Scientist: The surface to be covered is a mostly helical face of a DUF86 domain-containing protein from Brevundimonas, where charged and polar side chains mix with hydrophobic ones. The binder is a 68-residue minibinder with two helices.

The target sequence is: MEAQRTGRGHRGRPGPPRRRRRSRHDASGKLGLYEQRPGAAVIEPAFVNLLRDIRDYAAEAVETVGDRSAEDILSERMREHSVLRTTQIVGEASAQLLKLQPEGFPGVELREATRFRNILVHGYGKIRMDSVVAIVRDDLPRLIAAVDALLSETHP

The starting binder is: MTEEEKIKLIEEAFAEYEKEVEKIKKKFEDVLNPDEDPDKLKDIIELLDFEVSKVFRKFNEKVEKIEQ

Structure prediction before any mutation:
Amino acid sequence: MEAQRTGRGHRGRPGPPRRRRRSRHDASGKLGLYEQRPGAAVIEPAFVNLLRDIRDYAAEAVETVGDRSAEDILSERMREHSVLRTTQIVGEASAQLLKLQPEGFPGVELREATRFRNILVHGYGKIRMDSVVAIVRDDLPRLIAAVDALLSETHP
Amino acid sequence: MTEEEKIKLIEEAFAEYEKEVEKIKKKFEDVLNPDEDPDKLKDIIELLDFEVSKVFRKFNEKVEKIEQ
Repeated sequence: MEAQRTGRGHRGRPGPPRRRRRSRHDASGKLGLYEQRPGAAVIEPAFVNLLRDIRDYAAEAVETVGDRSAEDILSERMREHSVLRTTQIVGEASAQLLKLQPEGFPGVELREATRFRNILVHGYGKIRMDSVVAIVRDDLPRLIAAVDALLSETHP
Repeated sequence: MTEEEKIKLIEEAFAEYEKEVEKIKKKFEDVLNPDEDPDKLKDIIELLDFEVSKVFRKFNEKVEKIEQ
């Protein structure tokens, strides 16, 4: 019997998937499912989904890297592929989110995160993986914390 | 599908993806001049990144199917 907040109610909306604001559809997302305070920021459900993707894939990248060196990651092809893929997904989701919301979100360094898309263009081998490991260790934990803080303010 | 079969297919998909990225880099090789106007260079890099993002999506879709 664990009480759960169901702030994840955005799904199953009309047929065309849309990144646009859905003001005409979002009059009430869920009756009584979360509390809105006067003046609190309201994050559109599509932005919440992208923010959660950023957090989840960033967390996967952090777990995959762990304490490993770039050389250790390169020695196992599946680990190399996973780290590159998840890190680039974070960059792609961040870029998409900024396209939809150019002013960004308080405390979330989305512009910095969009640069993760460039990993595969600007290097290869150990030099590239050194850069990826630095991103995963230095940037992704801050990004995760910022996204969690933002989502907690809008009731998870 | 066995785990070894999945690994092989993912490695093949990744190799194809890297080849496609190299083709894109070669297309942009002549215009990625470090002496170029910084604003123009930024626009060219953004176009290059857009092209790479397209081939990345194809790769990611392949991996998702294999992992399914």

Colleague: Every structure and outcome here is computed, so each verdict rests on a predicted interface, not an assay. Each step mutates the parent, meaning the best design so far. The first parent is the starting binder, which cannot be placed reliably on the target.

Scientist: Does binding rise after N60A and E64D?

Colleague: No, it is predicted to fall. Helix 2 of the binder loses an amide and has an acidic side chain shortened. Neither version has a dependable pose, so contacts cannot explain the decline.

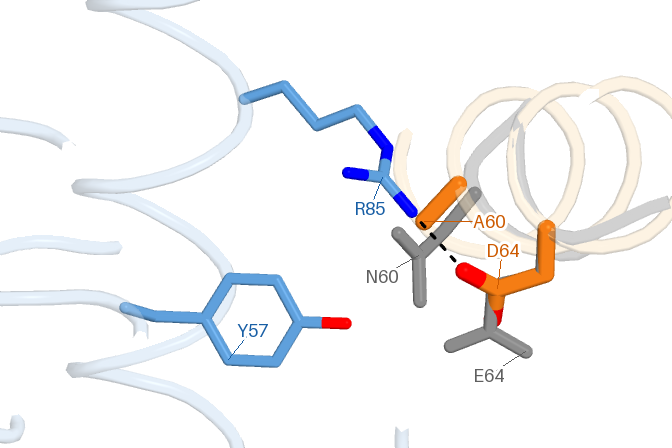
N60A and E64D near target Tyr57 and Arg85, with the old binder laid onto the new pose, old side chains gray, new ones orange and target residues blue. Dashes in these pictures mark polar contacts in a single prediction; the text goes by what most predictions agree on, which may be fewer bonds.

Scientist: Do I7T and N60D improve recognition of the target?

Colleague: No, predicted recognition worsens. Helix 1 trades a hydrophobic side chain for a smaller polar one, and helix 2 gains a negative charge. Placement stays uncertain, and so does the cause.

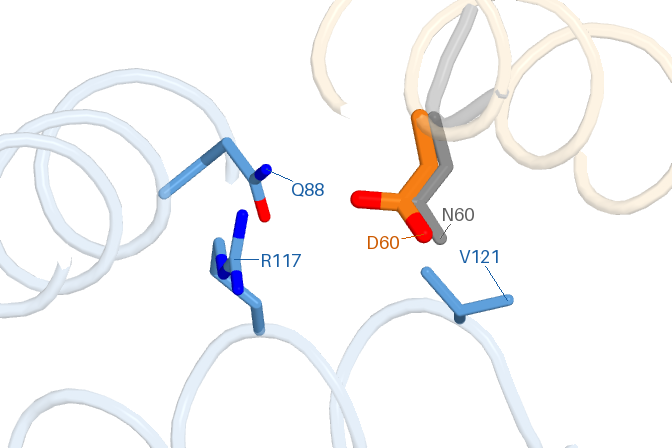
N60D near target Gln88, Arg117 and Val121, with the old binder laid onto the new pose.

Scientist: Are F56Y and F59Q bad news for binding?

Colleague: Yes, the prediction is bad news. Both helix 2 phenylalanines become more polar, one gaining a hydroxyl and the other losing its ring. Lost hydrophobic surface might matter, but no reliable contacts confirm that.

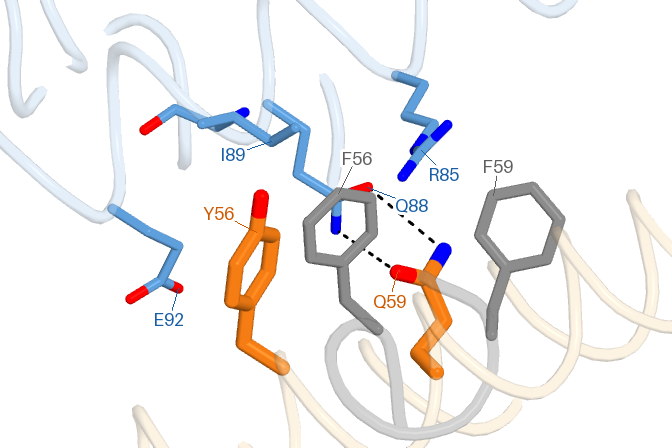
F56Y and F59Q near target Arg85, Gln88, Ile89 and Glu92.

Scientist: If N60K and E67L were the only differences from the parent, would binding remain the same?

Colleague: No, it would be expected to decrease. Helix 2 gains a positive charge and swaps an acid for leucine, without settling into a trustworthy pose. Neither mutation can be blamed alone.

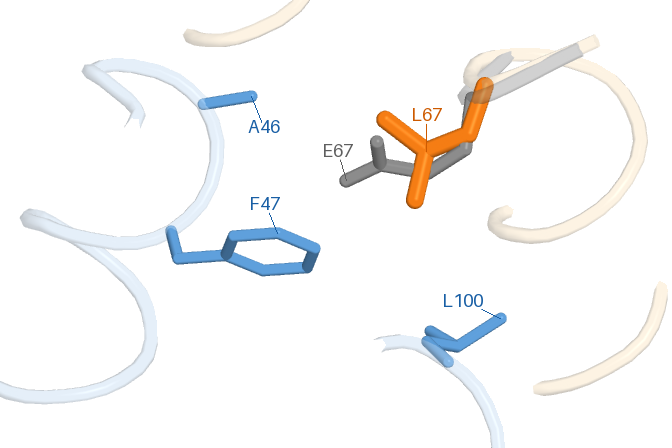
E67L near target Ala46, Phe47 and Leu100, with the old binder laid onto the new pose.

Scientist: Tell me whether binding rises after I10M and F56H.

Colleague: No, modelled binding falls. A branched side chain in helix 1 becomes flexible methionine, and a helix 2 ring becomes smaller and more polar. The binder's position is too doubtful to say why that hurts.

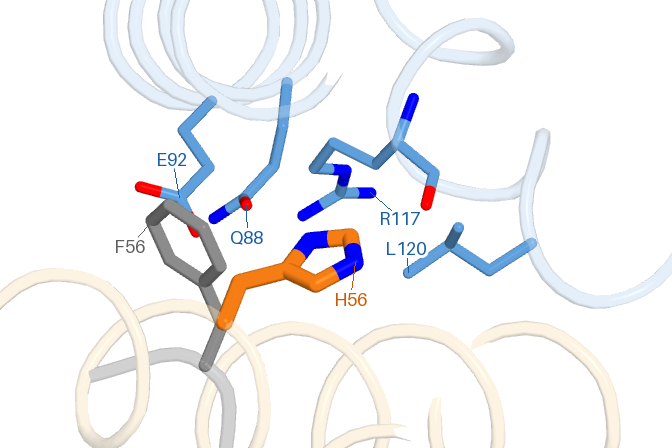
F56H near target Gln88, Glu92, Arg117 and Leu120, with the old binder laid onto the new pose.

Scientist: Do E18R and F56I confer better recognition?

Colleague: No, computed recognition worsens. One mutation reverses a charge on helix 1, and the other keeps binder position 56 hydrophobic but removes its ring. No dependable interface emerges to explain the result.

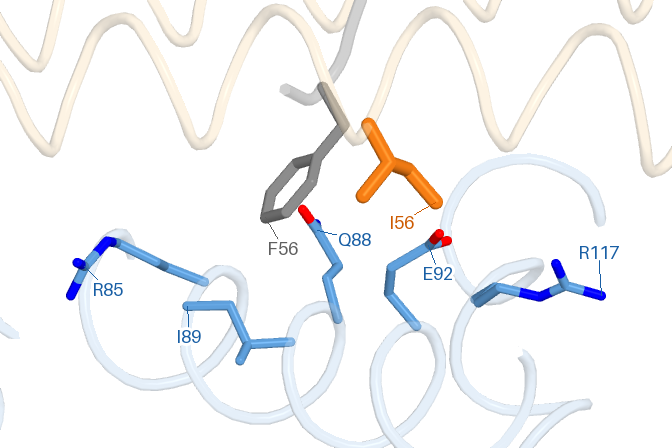
F56I near target Arg85, Gln88, Ile89 and Glu92.

Scientist: Is E18R with K25L bad news for binding?

Colleague: Yes, it is predicted to be. Alongside the charge reversal, helix 1 exchanges a lysine for a nonpolar leucine. What either would touch on the target is unresolved.

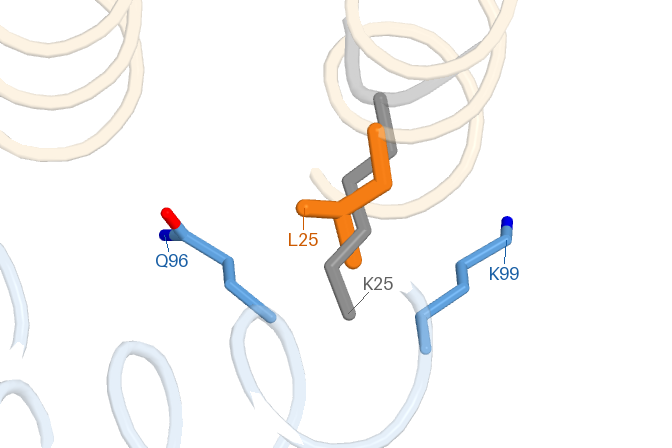
K25L near target Gln96 and Lys99, with the old binder laid onto the new pose.

Scientist: With only K25W and S53Y changed, would binding stay the same?

Colleague: No, predicted binding would decrease. Each helix gains a large aromatic side chain. Such rings can bury considerable surface, but here they bring no well-defined pose.

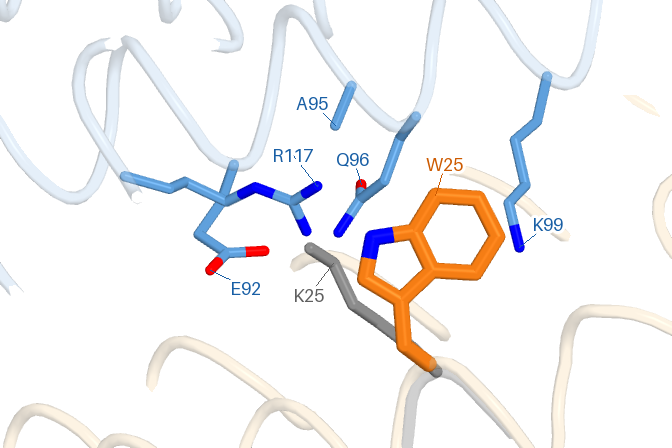
K25W near target Glu92, Gln96 and Lys99, with the old binder laid onto the new pose.

Scientist: Does binding rise after I7E and K25E?

Colleague: No, it falls in the prediction. Glutamates replace a hydrophobic and a basic residue, making helix 1 more negative, again with no firm contacts to interpret. The starting binder is still the parent.

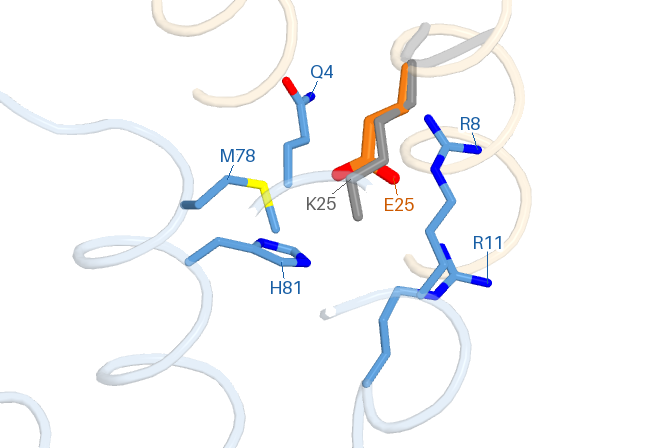
K25E near target Arg8, Arg11, Met78 and His81, with the old binder laid onto the new pose.

Scientist: Do D49N and F59Y improve recognition?

Colleague: Yes, predicted recognition improves greatly, and the previously unplaced binder takes a defined pose. On its helix 2, Asn49 hydrogen-bonds to target Asn118, and Tyr59 rests against target Arg85. An amide can donate a hydrogen bond where aspartate normally only accepts, and a tyrosine ring suits arginine's flat charged group. Either or both may explain the gain, and both enter the new parent.

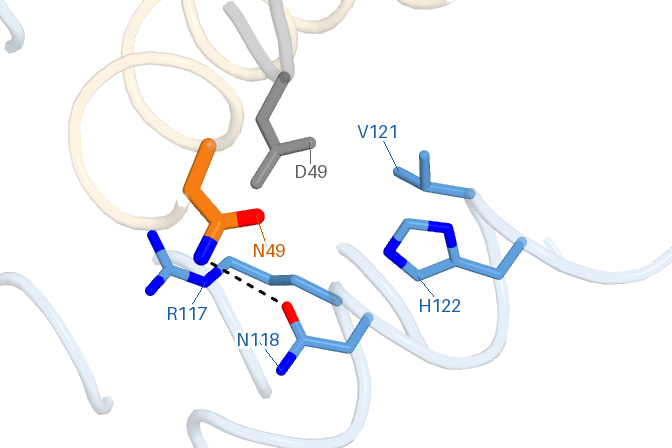
D49N near target Arg117, Asn118, Val121 and His122.

Scientist: Are V21Y and E64Q bad news for binding?

Colleague: Yes, very bad news in the prediction. In the parent, Val21 on helix 1 grazes target Val121, and Glu64 on helix 2 just reaches target Tyr57 and Arg85. The variant loses its reliable pose. Tyrosine might crowd the interface, or removing the acid might weaken an attraction to Arg85.

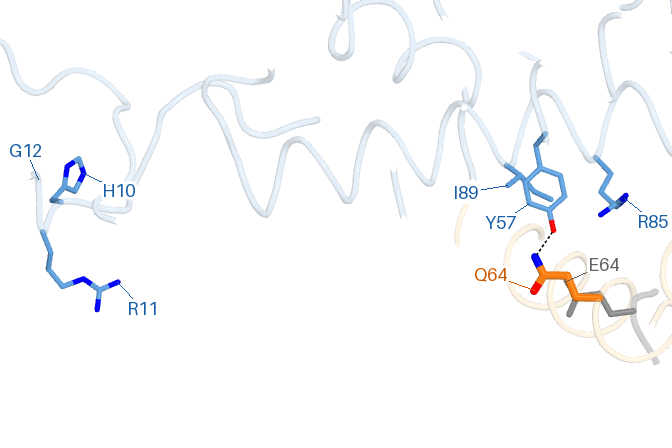
E64Q near target Tyr57, Arg85 and Ile89.

Scientist: If F50N and Q68T were the only differences, would binding remain the same?

Colleague: Yes, it is expected to stay about the same, although the pose shifts. Binder position 50 in helix 2 and position 68 at the chain's end make no consistent target contact before or after, which probably explains the tolerance. Neither mutation is kept.

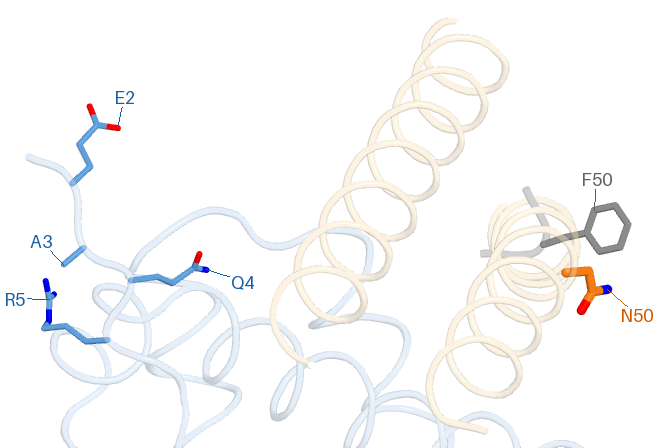
F50N near target Glu2, Ala3, Gln4 and Arg5.

Scientist: Tell me whether binding rises after K25V and N60S.

Colleague: No, modelled binding falls sharply. The parent's Lys25 lies against target Val121 and hydrogen-bonds to target Tyr124, while its Asn60 hydrogen-bonds to target Arg85. The variant can no longer be placed with confidence. Valine has no polar tip and serine has less reach than asparagine, so either loss could be responsible.

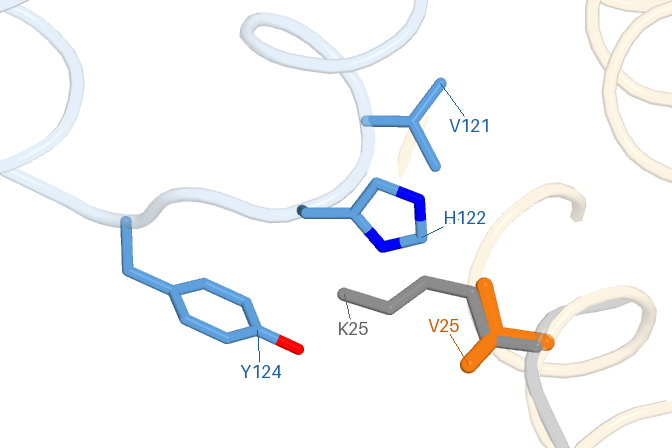
K25V near target Val121, His122 and Tyr124, with the variant laid onto the parent's pose.

Scientist: Do V52Y and R57Y confer better recognition?

Colleague: No, predicted recognition is essentially unaffected. On helix 2, Val52 only brushes target Gln88 and Val121, whereas its replacement packs against Val121. Binder position 57, previously without a steady partner, now meets target Pro16. The pose shifts and the added packing brings no net gain, so the parent stays.

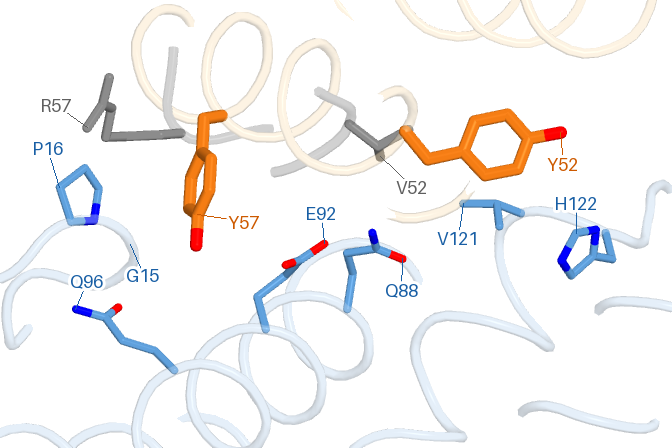
V52Y and R57Y near target Pro16, Gln88 and Val121.

Scientist: Are F14A and E67L bad news for binding?

Colleague: No, the prediction is very good news, and this becomes the parent. On helix 1, Phe14 lies against target His81 and Leu84, while Ala14 keeps only His81. On helix 2, Leu67 skims target Arg85, as the glutamate does. The pose shifts: binder Leu48 now packs against target His122 and binder Glu64 hydrogen-bonds to target Tyr57, while binder Glu18 loses its salt bridge to target Arg128. Removing the bulky ring may let the helices seat better, though the leucine's contribution cannot be separated out.

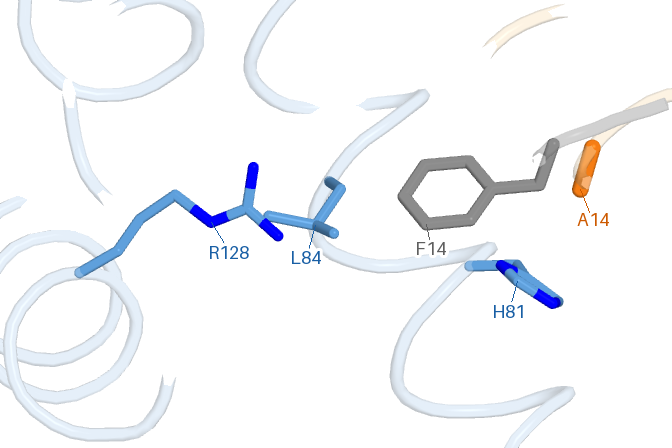
F14A near target His81, Leu84 and Arg128.

Scientist: With only E18D and E64R changed, would binding stay the same?

Colleague: No, it would be expected to decrease. Shortening binder Glu18 removes a light touch on target His81, and arginine at binder position 64 loses the hydrogen bond to target Tyr57 without finding another steady partner. Glutamate is a good acceptor for a tyrosine hydroxyl, so that loss is a plausible cause.

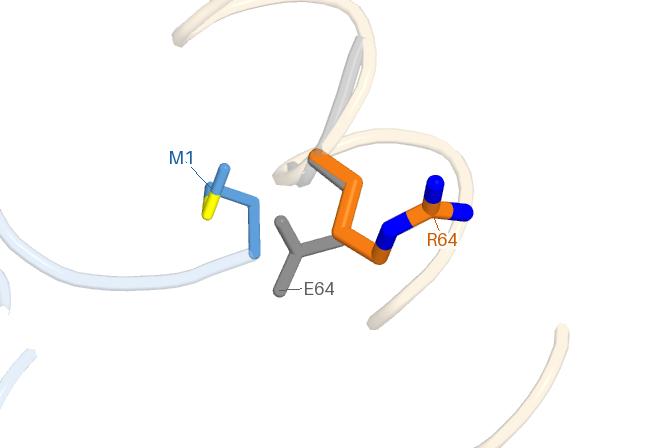
E64R near target Met1, with the old binder laid onto the new pose.

Scientist: Does binding rise after I7L and E18D?

Colleague: No, computed binding stays about flat, and the parent is retained. Binder Ile7 contacts target Met78, and leucine reaches target Arg77 as well, while Asp18 again loses touch with target His81. As the pose shifts, binder Ala14, Asn49 and Phe56 lose their respective contacts with target His81, Asn118 and Arg85. Gains and losses may cancel. E18D looks tolerable here, which hints that E64R is the costlier mutation in the previous step.

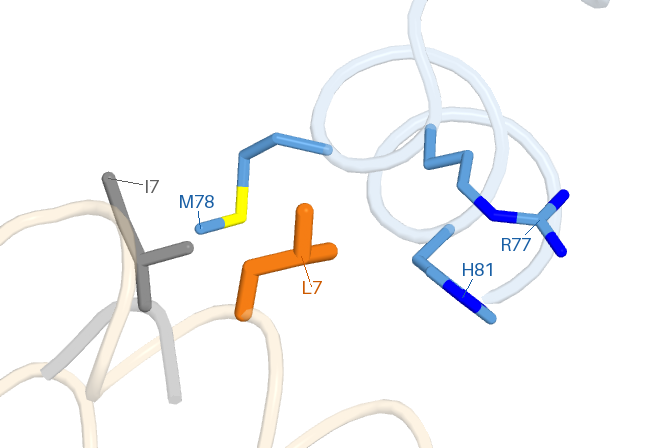
I7L near target Arg77, Met78 and His81.

Scientist: Do E18D and F56Q improve recognition?

Colleague: No, predicted recognition worsens greatly, and no reliable pose remains. The parent's Glu18 only grazes target His81, but its Phe56 nestles against target Arg85, Gln88, Ile89 and Glu92. A broad nonpolar ring can cover isoleucine and the carbon stems of its polar neighbours, which glutamine does poorly. F56Q is the likelier cause, though it is not tested alone.

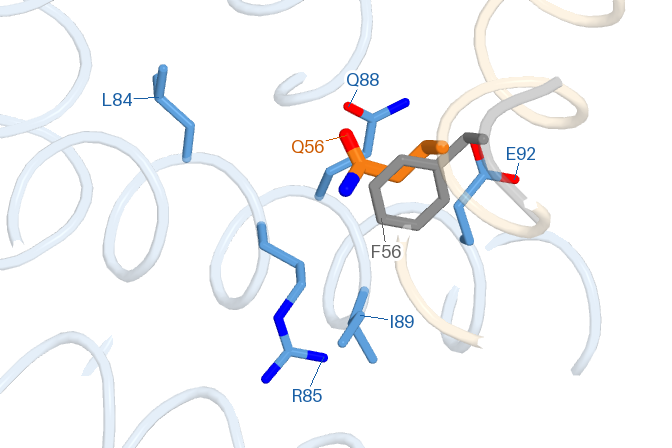
F56Q near target Arg85, Gln88, Ile89 and Glu92, with the variant laid onto the parent's pose.

Scientist: Are K25D and L67F bad news for binding?

Colleague: Yes, predicted binding is weaker, and the pose is different. The parent's Lys25 donates a hydrogen bond to the backbone of target Val121, a role aspartate cannot fill. Asp25 instead hydrogen-bonds to target Gln96 and forms a salt bridge with target Lys99, but sits near the like charge of target Glu92. Binder position 67 goes from skimming target Arg85 to packing against target Tyr124. These new contacts apparently do not make up for the old arrangement.

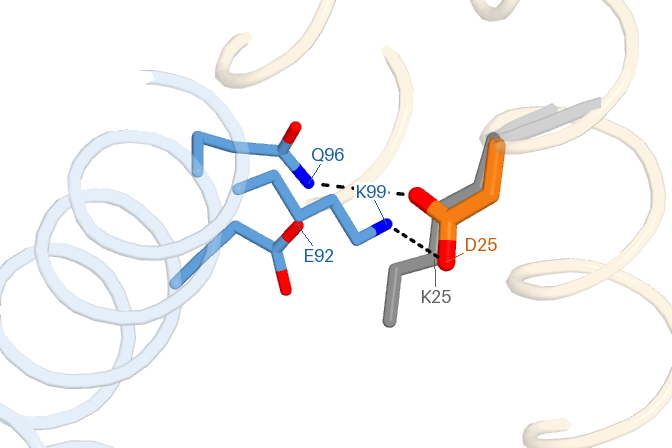
K25D near target Glu92, Gln96 and Lys99, with the old binder laid onto the new pose.

Scientist: Which design comes out best overall?

Colleague: The one carrying F14A, D49N, F59Y and E67L. Its predicted binding is far better than that of the starting binder, and its interface is modelled with confidence.

Its sequence is: MTEEEKIKLIEEAAAEYEKEVEKIKKKFEDVLNPDEDPDKLKDIIELLNFEVSKVFRKYNEKVEKILQ

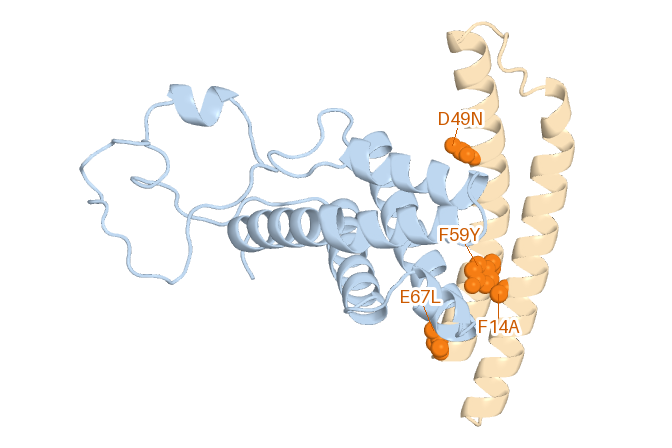
The whole final complex, with the target pale blue, the binder pale orange and side chains that differ from the start as orange spheres.

Scientist: What does this target want from a binder?

Colleague: The predictions favor two helices that combine hydrophobic packing with well-placed polar groups. On binder helix 2, that means phenylalanine at 56 over target Arg85, Gln88, Ile89 and Glu92. Binder Tyr59 and Val63 also pack against Arg85, while Asn60 offers it a hydrogen bond and touches Ile89. The binder's aliphatic Leu48 and Val52 cover target His122 and Val121, and its polar Asn49, Ser53 and Glu64 hydrogen-bond to target Asn118, Glu92 and Tyr57, respectively.

On binder helix 1, hydrophobic Ile7 and Ile10 cover target Met78, acidic Glu11 pairs with target Arg77, and a small Ala14 sits against target His81. Binder Tyr17 hydrogen-bonds to target Gln88, and the long Lys25 reaches the backbone of target Val121.

The predictions argue against replacing binder Lys25, Phe56, Asn60 or Glu64, since every step that does so fares worse, although each such mutation has a partner that may share the blame. They also give no general reward for extra aromatic bulk, favoring side chains whose size and polarity let both helices stay seated on this face.